# Reading side-chain swaps in a minibinder against Dnaj1p

The binder covers a mostly helical surface of Dnaj1p, a protein from Eucarida, along with part of an adjoining loop. Aromatic and aliphatic side chains lie there among polar and charged ones. All structures and outcomes here come from computation, and none has been measured in the laboratory.

Target sequence, possibly one domain of the protein: MTLYEVLGVSQDASESEIRKQYQELAKKYHPDKSSVEGAQEKFLKVTEAYNVLGDAQKRKEYDDQLKREKLYQEFPVSEELFLEDLERDRKEGVYLHTCRCGGRYILAAQDARNSTEKEVIVACNNCSLSILVLLNCDENT

Starting minibinder, 85 residues: SPDDEIEELIKQFEDLIAEMKAEGAPPELINFAELLLSIFLRMIREAKDEDDEDEKKEDLEDAKDFARFSISFLQQLMEEARLAQ

Co-folded model of the target and the binder:
């Protein structure tokens, strides 16, 4: 259950929509007037969700984490690696990593340089496993 | 007046947070208290910007109820933290 689902808003919701929805839920779960079972726990839960989603920086970090968790659910990720952790084959123009099955993960160096994403999924050429390769596209040194 | 009560609630809230800091409350609890205060202050600001006087009065009462509950809830959490030690 995402923090967006806790507040009952879409992931695309504006800051104003998030704030308005939080205020409505906080009023509903206000425990001195509520016979709602678990009102205090629900108030805590929605306030914690708003603590993250109501702050632009915390929201961005949460969205990045949520995207990564979705990638792990969609792909059988065996390892999370930085690009520099892969073996570089300059002759073939690729980055390599050995799979535990005996196959390989192969990432074209051009794809790594040209990517606008923070991360990429690379599938093994022999089994169903994948690795998550972290690219430093925001702070390219 | 309603404005006087709002100022008293702001002071109670700020005094509670100062007490939590002085007693060495967990940083997470202090941050939660600061968040609740910021929400209260925003509710007041939005209520005062409302043009409809009946809605303004209702919104100010909602803000005061939020503050009273928040203070009581934080005091309960502080007592639970003290007993856990």
């Amino acid at each position: 259950m995402t923090l967006y689902e806790v507040l009952g808003v879409s992931q695309d919701a504006s800051e104003s929509e998030i704030r308005k929805q939080y205020q409505e839920l906080a009023k509903k779960y206000h425990p001195d007037k509520s016979s709602v079972e678990g009102a205090q726990e629900k108030f805590l839960k929605v306030t914690e969700a708003y603590n993250v989603l109501g702050d632009a920086q915390k929201r961005k970090e949460y969205d990045d984490q949520l995207k990564r968790e979705k990638l792990y659910q969609e792909f059988p990720v065996s390892e999370e690696l930085f690009l520099e952790d892969l073996e570089r084959d300059r002759k073939e123009g690729v980055y390599l990593h050995t799979c535990r099955c005996g196959g390989r993960y192969i990432l074209a160096a051009q794809d790594a340089r040209n990517s606008t994403e923070k991360e990429v999924i690379v599938a093994c050429n022999n089994c169903s496993l994948s690795i998550l390769v972290l690219l430093n596209c925001d702070e390219n040194t | 007046s309603p404005d006087d009560e709002i100022e008293e609630l702001i002071k109670q809230f700020e005094d509670l947070i100062a007490e939590m800091k002085a007693e060495g409350a967990p940083p997470e609890l202090i941050n939660f208290a600061e968040l609740l205060l910021s929400i209260f202050l925003r509710m007041i600001r939005e209520a005062k910007d409302e043009d409809d006087e009946d809605e303004k009065k209702e919104d100010l009462e909602d803000a005061k109820d939020f503050a009273r509950f928040s203070i009581s809830f934080l005091q309960q959490l502080m007592e639970e933290a003290r007993l856990a030690q």

The binder meets the target with its second and third helices. Helix 2 reaches target R19, Y22, Q23, F43, L44, T47, Y50 and N51, while helix 3 reaches target K27, H30, K33, Q40 and F43. Every swap is in the binder, and each variant is compared with the working design, the best one up to that point.

## F32L

Problem: What does F32L, in helix 2, do to the starting design?

Solution: The variant is predicted to bind more tightly. F32 rests on target L44 and T47, whereas leucine keeps only L44, and binder F73 now reaches L44 too. A smaller hydrophobic side chain may let the helices settle better. F32L enters the working design.

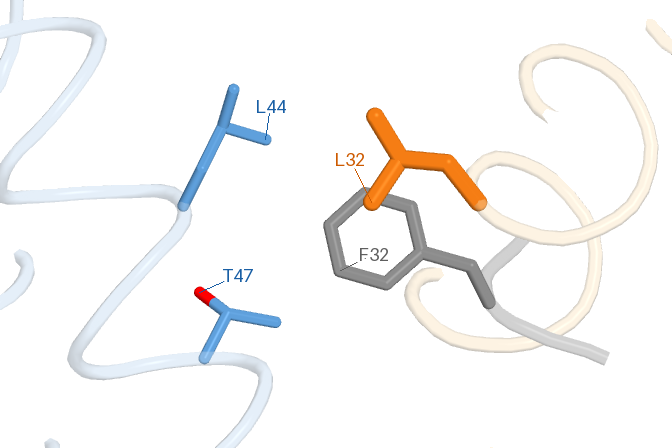
F32L beside target L44 and T47, with the old side chain gray, the new one orange and target residues blue. Throughout, dashed lines are the polar contacts of just the one model drawn; only those that persist from model to model count as bonds in the text.

## I39Q

Problem: How does I39Q, further along helix 2, affect binding?

Solution: Predicted affinity falls sharply. I39 lies against the ring of target Y50, and with glutamine the binder cannot be placed reliably. A polar amide probably makes a poor substitute for hydrocarbon against this aromatic surface. I39 stays.

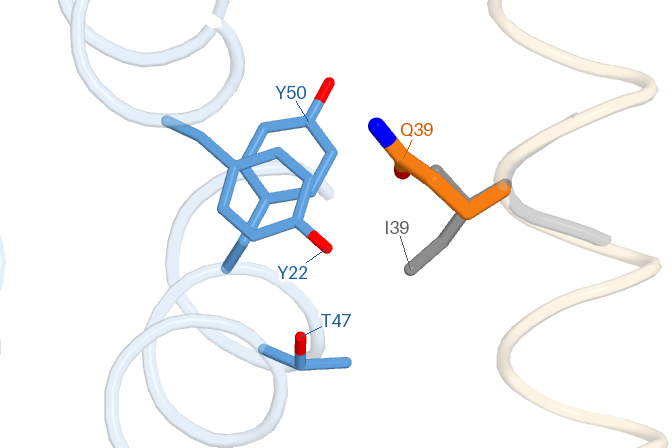
I39Q laid onto the earlier pose, with target Y22, T47 and Y50.

## L35K/I39V/D62E

Problem: What follows from L35K/I39V/D62E, which spans both helices?

Solution: This is expected to be a much weaker binder. Beforehand, L35 meets target T47 and N51, I39 meets Y50, and D62 forms a salt bridge with K27. Afterwards there is no dependable model of the complex. Added charge at 35 or lost bulk at 39 could matter, but no swap can be singled out, and none is kept.

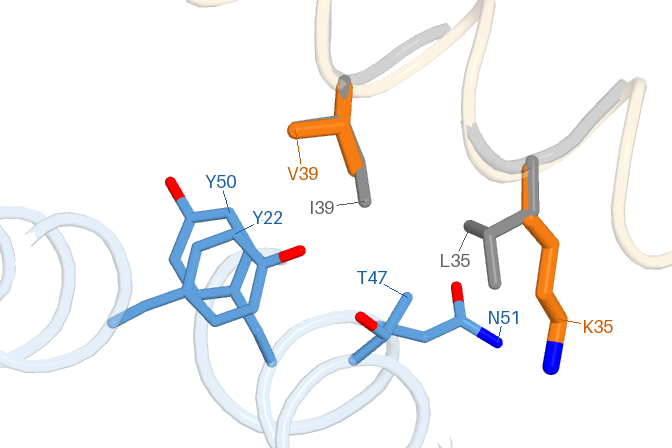
I39V and L35K laid onto the earlier pose, with target Y22, T47, Y50 and N51.

## L32V

Problem: How does the binder fare with L32V?

Solution: It is predicted to bind more weakly. Both side chains touch target L44, so the contacts alone do not explain this. Valine is shorter and less comfortable in a helix, which may spoil the fit. Leucine remains.

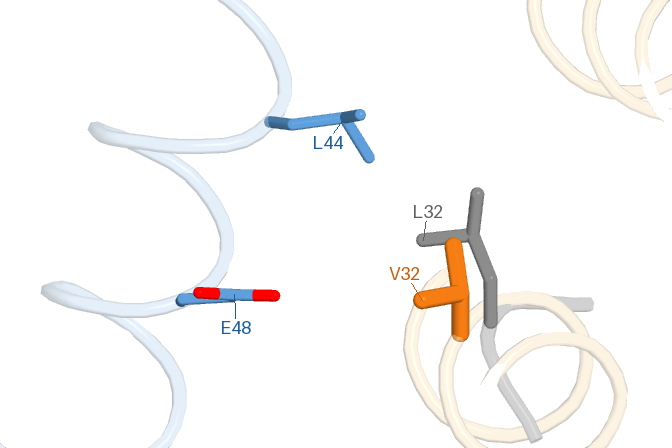
L32V with target L44 and E48.

## I39K

Problem: What is the effect of I39K?

Solution: The swap is predicted to be strongly deleterious. In place of isoleucine's contact with target Y50, there is only an uncertain binding arrangement. Together with I39Q, this suggests that the site disfavors polar ends, whether charged or neutral. I39 is retained.

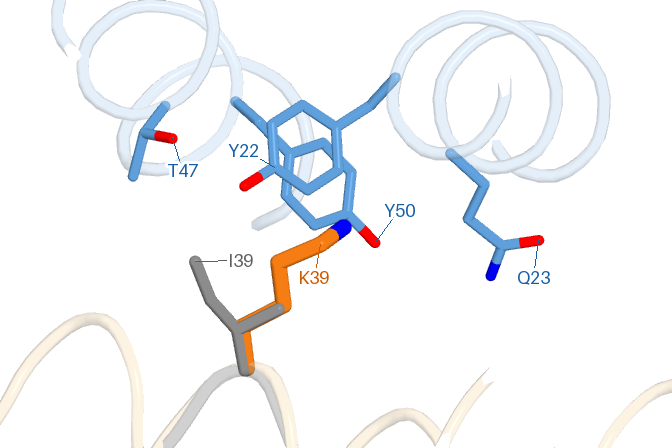
I39K laid onto the earlier pose, with target Y22, Q23, T47 and Y50.

## F73S

Problem: What happens with F73S, in helix 3?

Solution: It is expected to reduce affinity. F73 spreads across target P31, Q40, F43 and L44, while serine offers a hydrogen bond to H30. Binder L36 gains target T47, but M43 loses target Q23 and the D62 bridge to K27 disappears. The hydrogen bond apparently cannot repay the lost packing, and F73 stays.

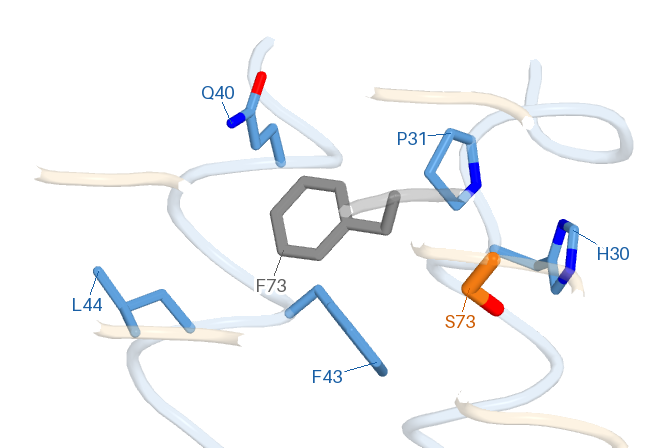
F73S with target H30, P31, Q40, F43 and L44.

## L77Y

Problem: Does L77Y, later in helix 3, change predicted affinity?

Solution: Predicted affinity falls. Leucine only grazes target Q40, and tyrosine settles against it. Salt bridges also appear from binder R42 to target D55 and from binder D59 to target R19. These gains leave the decline unexplained, and the variant is set aside.

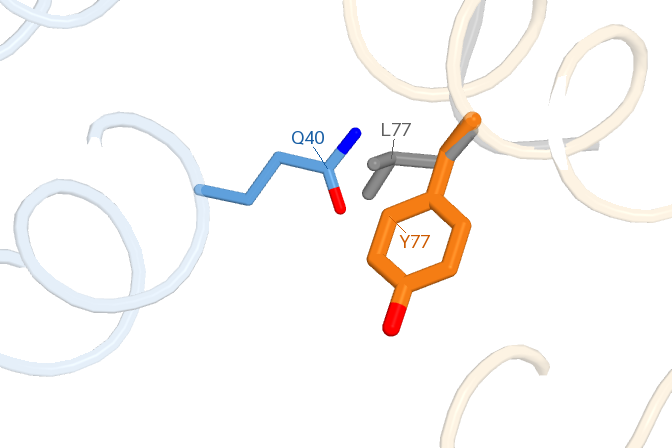
L77Y with target Q40, the old binder laid onto the new pose.

## L36F

Problem: What does L36F do in helix 2?

Solution: The variant is expected to be a weaker binder. L36 contacts target F43, and phenylalanine adds T47. Binder D59 gains a bridge to target R19, but binder E46 approaches the like-charged target E15. The ring may be too bulky for this space, so touching more need not mean fitting better. L36 stays.

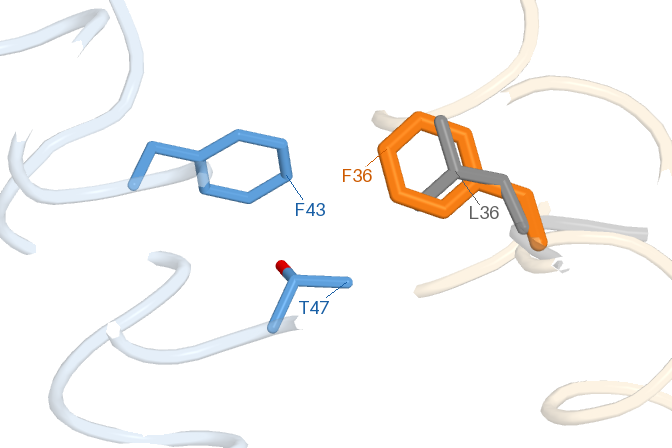
L36F with target F43 and T47.

## S70V

Problem: How does S70V, in helix 3, compare with the working design?

Solution: It is expected to enhance affinity. Serine has no lasting target contact, whereas valine sits against F43, plausibly covering more of its hydrophobic ring. Binder M43 also gains target R19 and Y22.

There are apparent costs: binder D62 loses its bridge to K27, F69 loses P31, F73 loses L44, and E46 nears target E15. The new packing seems to outweigh them, and S70V joins F32L in the working design.

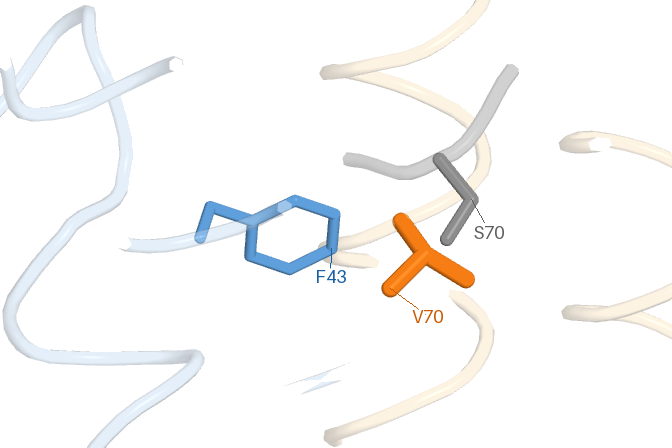
S70V with target F43.

## L35H/A63H/F73S

Problem: What is the outcome of L35H/A63H/F73S?

Solution: Predicted affinity drops steeply. In the working design, L35 rests on target N51, A63 brushes Q23, and F73 covers P31, Q40 and F43. The variant has no trustworthy placement. F73S is unfavorable alone in an earlier design and may contribute, but the histidines' share is unknown. All three swaps are dropped.

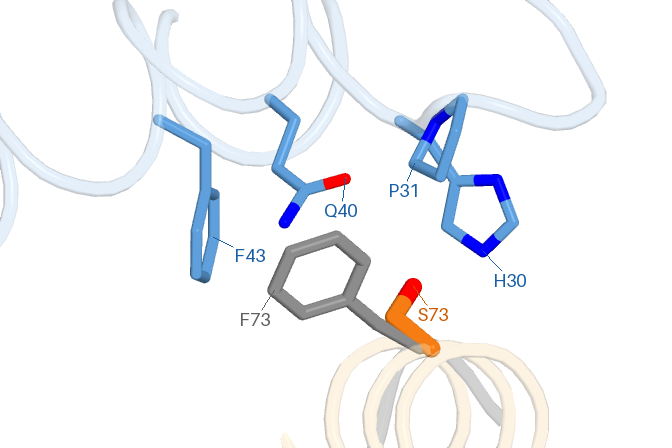
F73S laid onto the earlier pose, with target H30, P31, Q40 and F43.

## M43V

Problem: What does M43V, in the binder's helix 2, do?

Solution: The variant is predicted to bind more weakly. Methionine extends across target R19, Y22 and Q23, while valine reaches only R19. Binder E46 also comes to rest against R19. A long, flexible side chain seems better able to span this patch, and M43 remains.

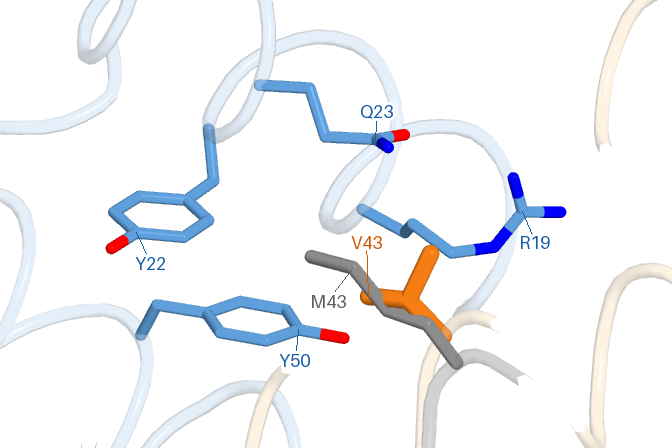
M43V with target R19, Y22, Q23 and Y50.

## F73I

Problem: How does the working design respond to F73I?

Solution: It is predicted to bind much more weakly. Isoleucine keeps phenylalanine's contacts with target P31 and F43 but misses Q40, and binder M43 loses target Y22. In this setting the ring's reach may help seat the binder. F73 is kept.

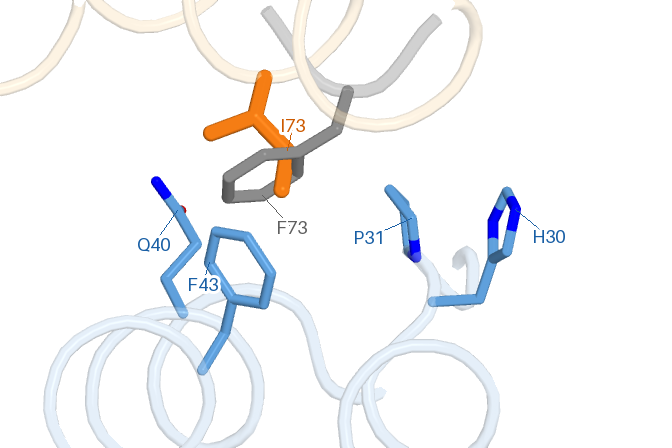
F73I with target H30, P31, Q40 and F43.

## L35N

Problem: What comes of L35N, in helix 2?

Solution: This swap is expected to reduce affinity greatly. Leucine lies against target N51, while asparagine only skims E48 and N51. Binder M43 loses target R19, and F69 loses K27. Although N51 is polar, leucine's nonpolar bulk seems to suit this site better than a short amide. L35 stays.

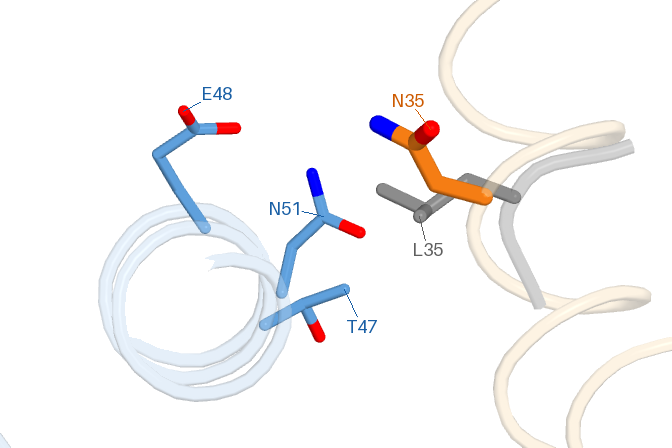
L35N with target T47, E48 and N51.

## D59W/F66V/Q76N

Problem: What does D59W/F66V/Q76N, all in helix 3, do to binding?

Solution: The combination is predicted to be highly deleterious. Tryptophan at 59 leans on target R19 but cannot form aspartate's salt bridge. Position 66 trades aromatic contact with Y22 for valine against A26, and shortening Q76 loses P31. Binder M43 gains target Y50 and F73 gains L44, apparently without compensating. The swaps' effects cannot be separated, and none is adopted.

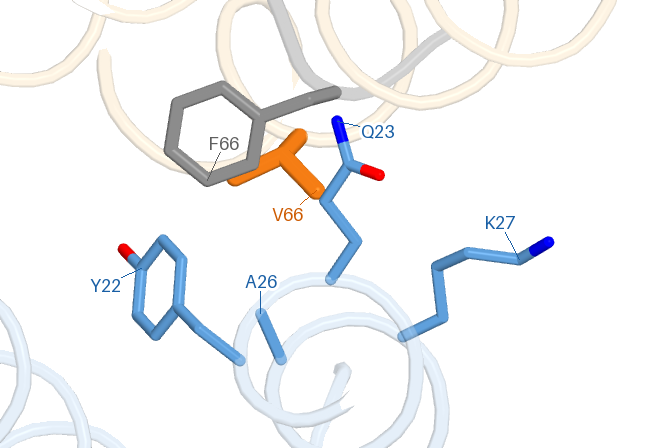
F66V with target Y22, Q23, A26 and K27.

## D62N

Problem: What is the effect of D62N, in helix 3?

Solution: Predicted affinity falls a long way. D62 only brushes target Q23 here, and asparagine brushes Q23 and K27. Binder M43 loses target R19 and Y22, while E46 moves against R19 and away from E15. Negative charge may help near the target's basic residues, but the local contacts do not explain so large a decline. D62 remains.

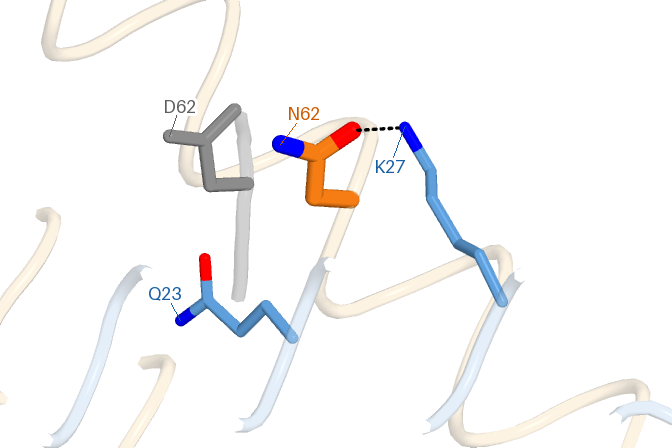
D62N with target Q23 and K27.

## L32R

Problem: How does L32R affect the complex?

Solution: The variant is expected to be a far weaker binder. Leucine meets target L44, whereas arginine leaves the binder's position unresolved. A long, charged side chain probably suits this hydrophobic neighbor poorly. Leucine is retained.

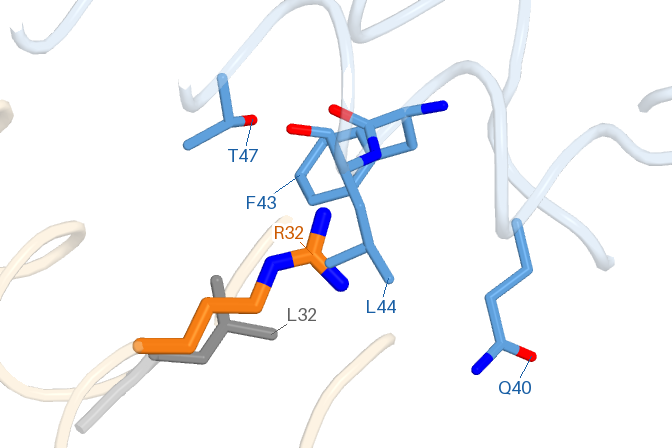
L32R laid onto the earlier pose, with target Q40, F43, L44 and T47.

## L36Y

Problem: What happens with L36Y?

Solution: It is predicted to bind much more weakly. L36 nestles against target F43, but no convincing complex emerges with tyrosine. As with L36F, ring bulk may be the difficulty, perhaps compounded by burying a hydroxyl. The working design keeps L36.

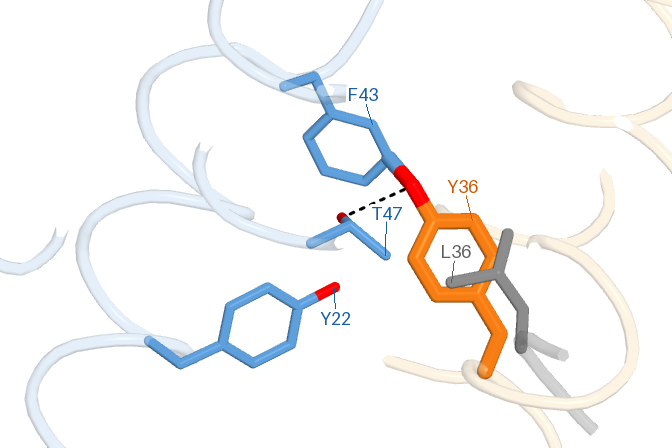
L36Y with target Y22, F43 and T47.

## D65E/F69I/L77M

Problem: What does D65E/F69I/L77M, all in helix 3, do to binding?

Solution: Predicted affinity rises. D65 has no persistent target partner, while the longer glutamate forms a salt bridge with K27. Isoleucine at 69 keeps phenylalanine's contacts with K27 and H30 and adds A26. Methionine at 77 keeps Q40 and extends to L44. Binder M43 gains target Y50, and R42 loses its packing against target G54.

Better charge pairing and closer packing are both plausible causes, but no single swap can take the credit. All three enter the working design.

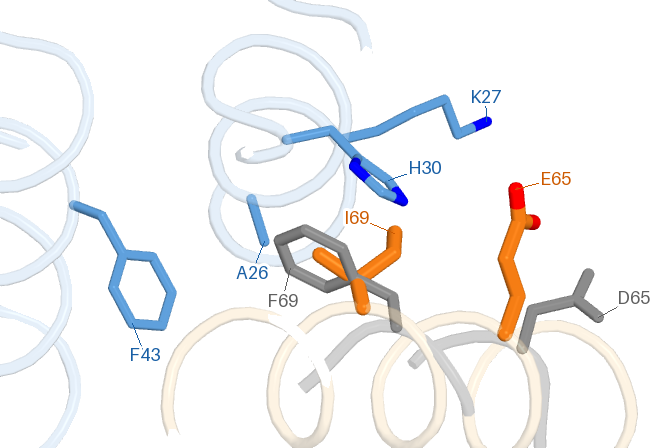
F69I and D65E with target A26, K27, H30 and F43.

## F73I with E65, I69 and M77 in place

Problem: What does F73I do in this working design?

Solution: The swap is predicted to be about neutral. F73 now touches target Y29, H30, P31, Q40 and F43, and isoleucine retains only P31 and F43. The contacts do not explain why a swap so costly earlier is tolerated here. Perhaps the neighboring changes make the interface less dependent on the ring. With no clear gain, F73 stays.

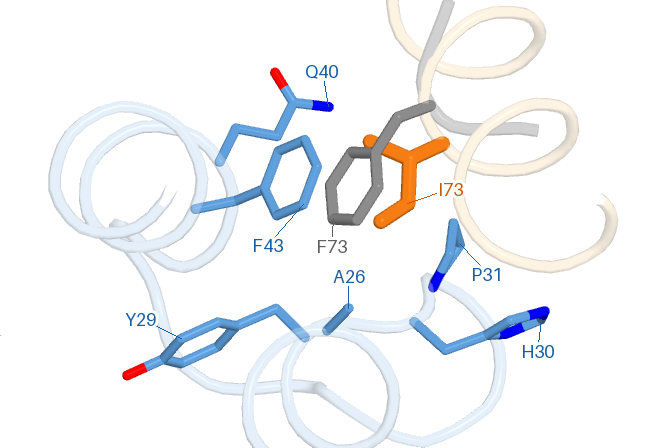
F73I with target A26, Y29, H30, P31, Q40 and F43.

## The resulting design

The best design overall carries F32L/D65E/F69I/S70V/L77M. It is predicted to bind much more tightly than the starting design, and its interface is modelled with confidence.

Final sequence: SPDDEIEELIKQFEDLIAEMKAEGAPPELINLAELLLSIFLRMIREAKDEDDEDEKKEDLEDAKEFARIVISFLQQMMEEARLAQ

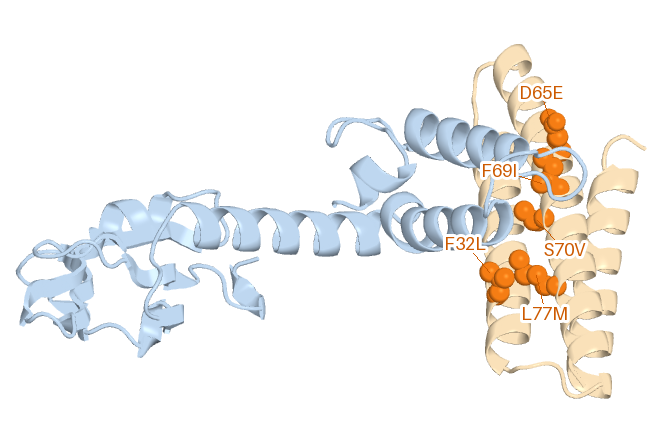
The whole final complex, with the target pale blue, the binder pale orange and side chains that differ from the start as orange spheres.

## What this target wants from a binder

On helix 2, the predictions favor aliphatic side chains of well-matched size: leucine at 32 against target L44, leucine at 35 against N51, leucine at 36 against F43, and isoleucine at 39 against Y50. At binder position 43 they favor methionine's reach across target R19, Y22, Q23 and Y50.

On helix 3, they favor valine at 70 against target F43 and phenylalanine at 73 over P31, Q40 and F43, although isoleucine is tolerated there in the final setting. I69 near target A26, K27 and H30, and M77 near Q40 and L44, are supported only as a group with E65. Binder F66 covers target Y22, Q23 and A26, but is never varied alone.

Around this packing, the favored design sets acidic side chains against the target's basic ones, with E46 and D59 pairing with R19, and E65 with K27. Binder R42 hydrogen-bonds to the backbone of target G54. Aspartate is preferred to asparagine at 62, even without a steady salt bridge.

The predictions argue against polar or charged replacements at 32, 35, 39 and 73, aromatic rings at 32 and 36, tyrosine at 77, and shortening 32 or 43 to valine. Extra contacts do not guarantee a gain in predicted affinity, and a swap's effect can change once its neighbors do.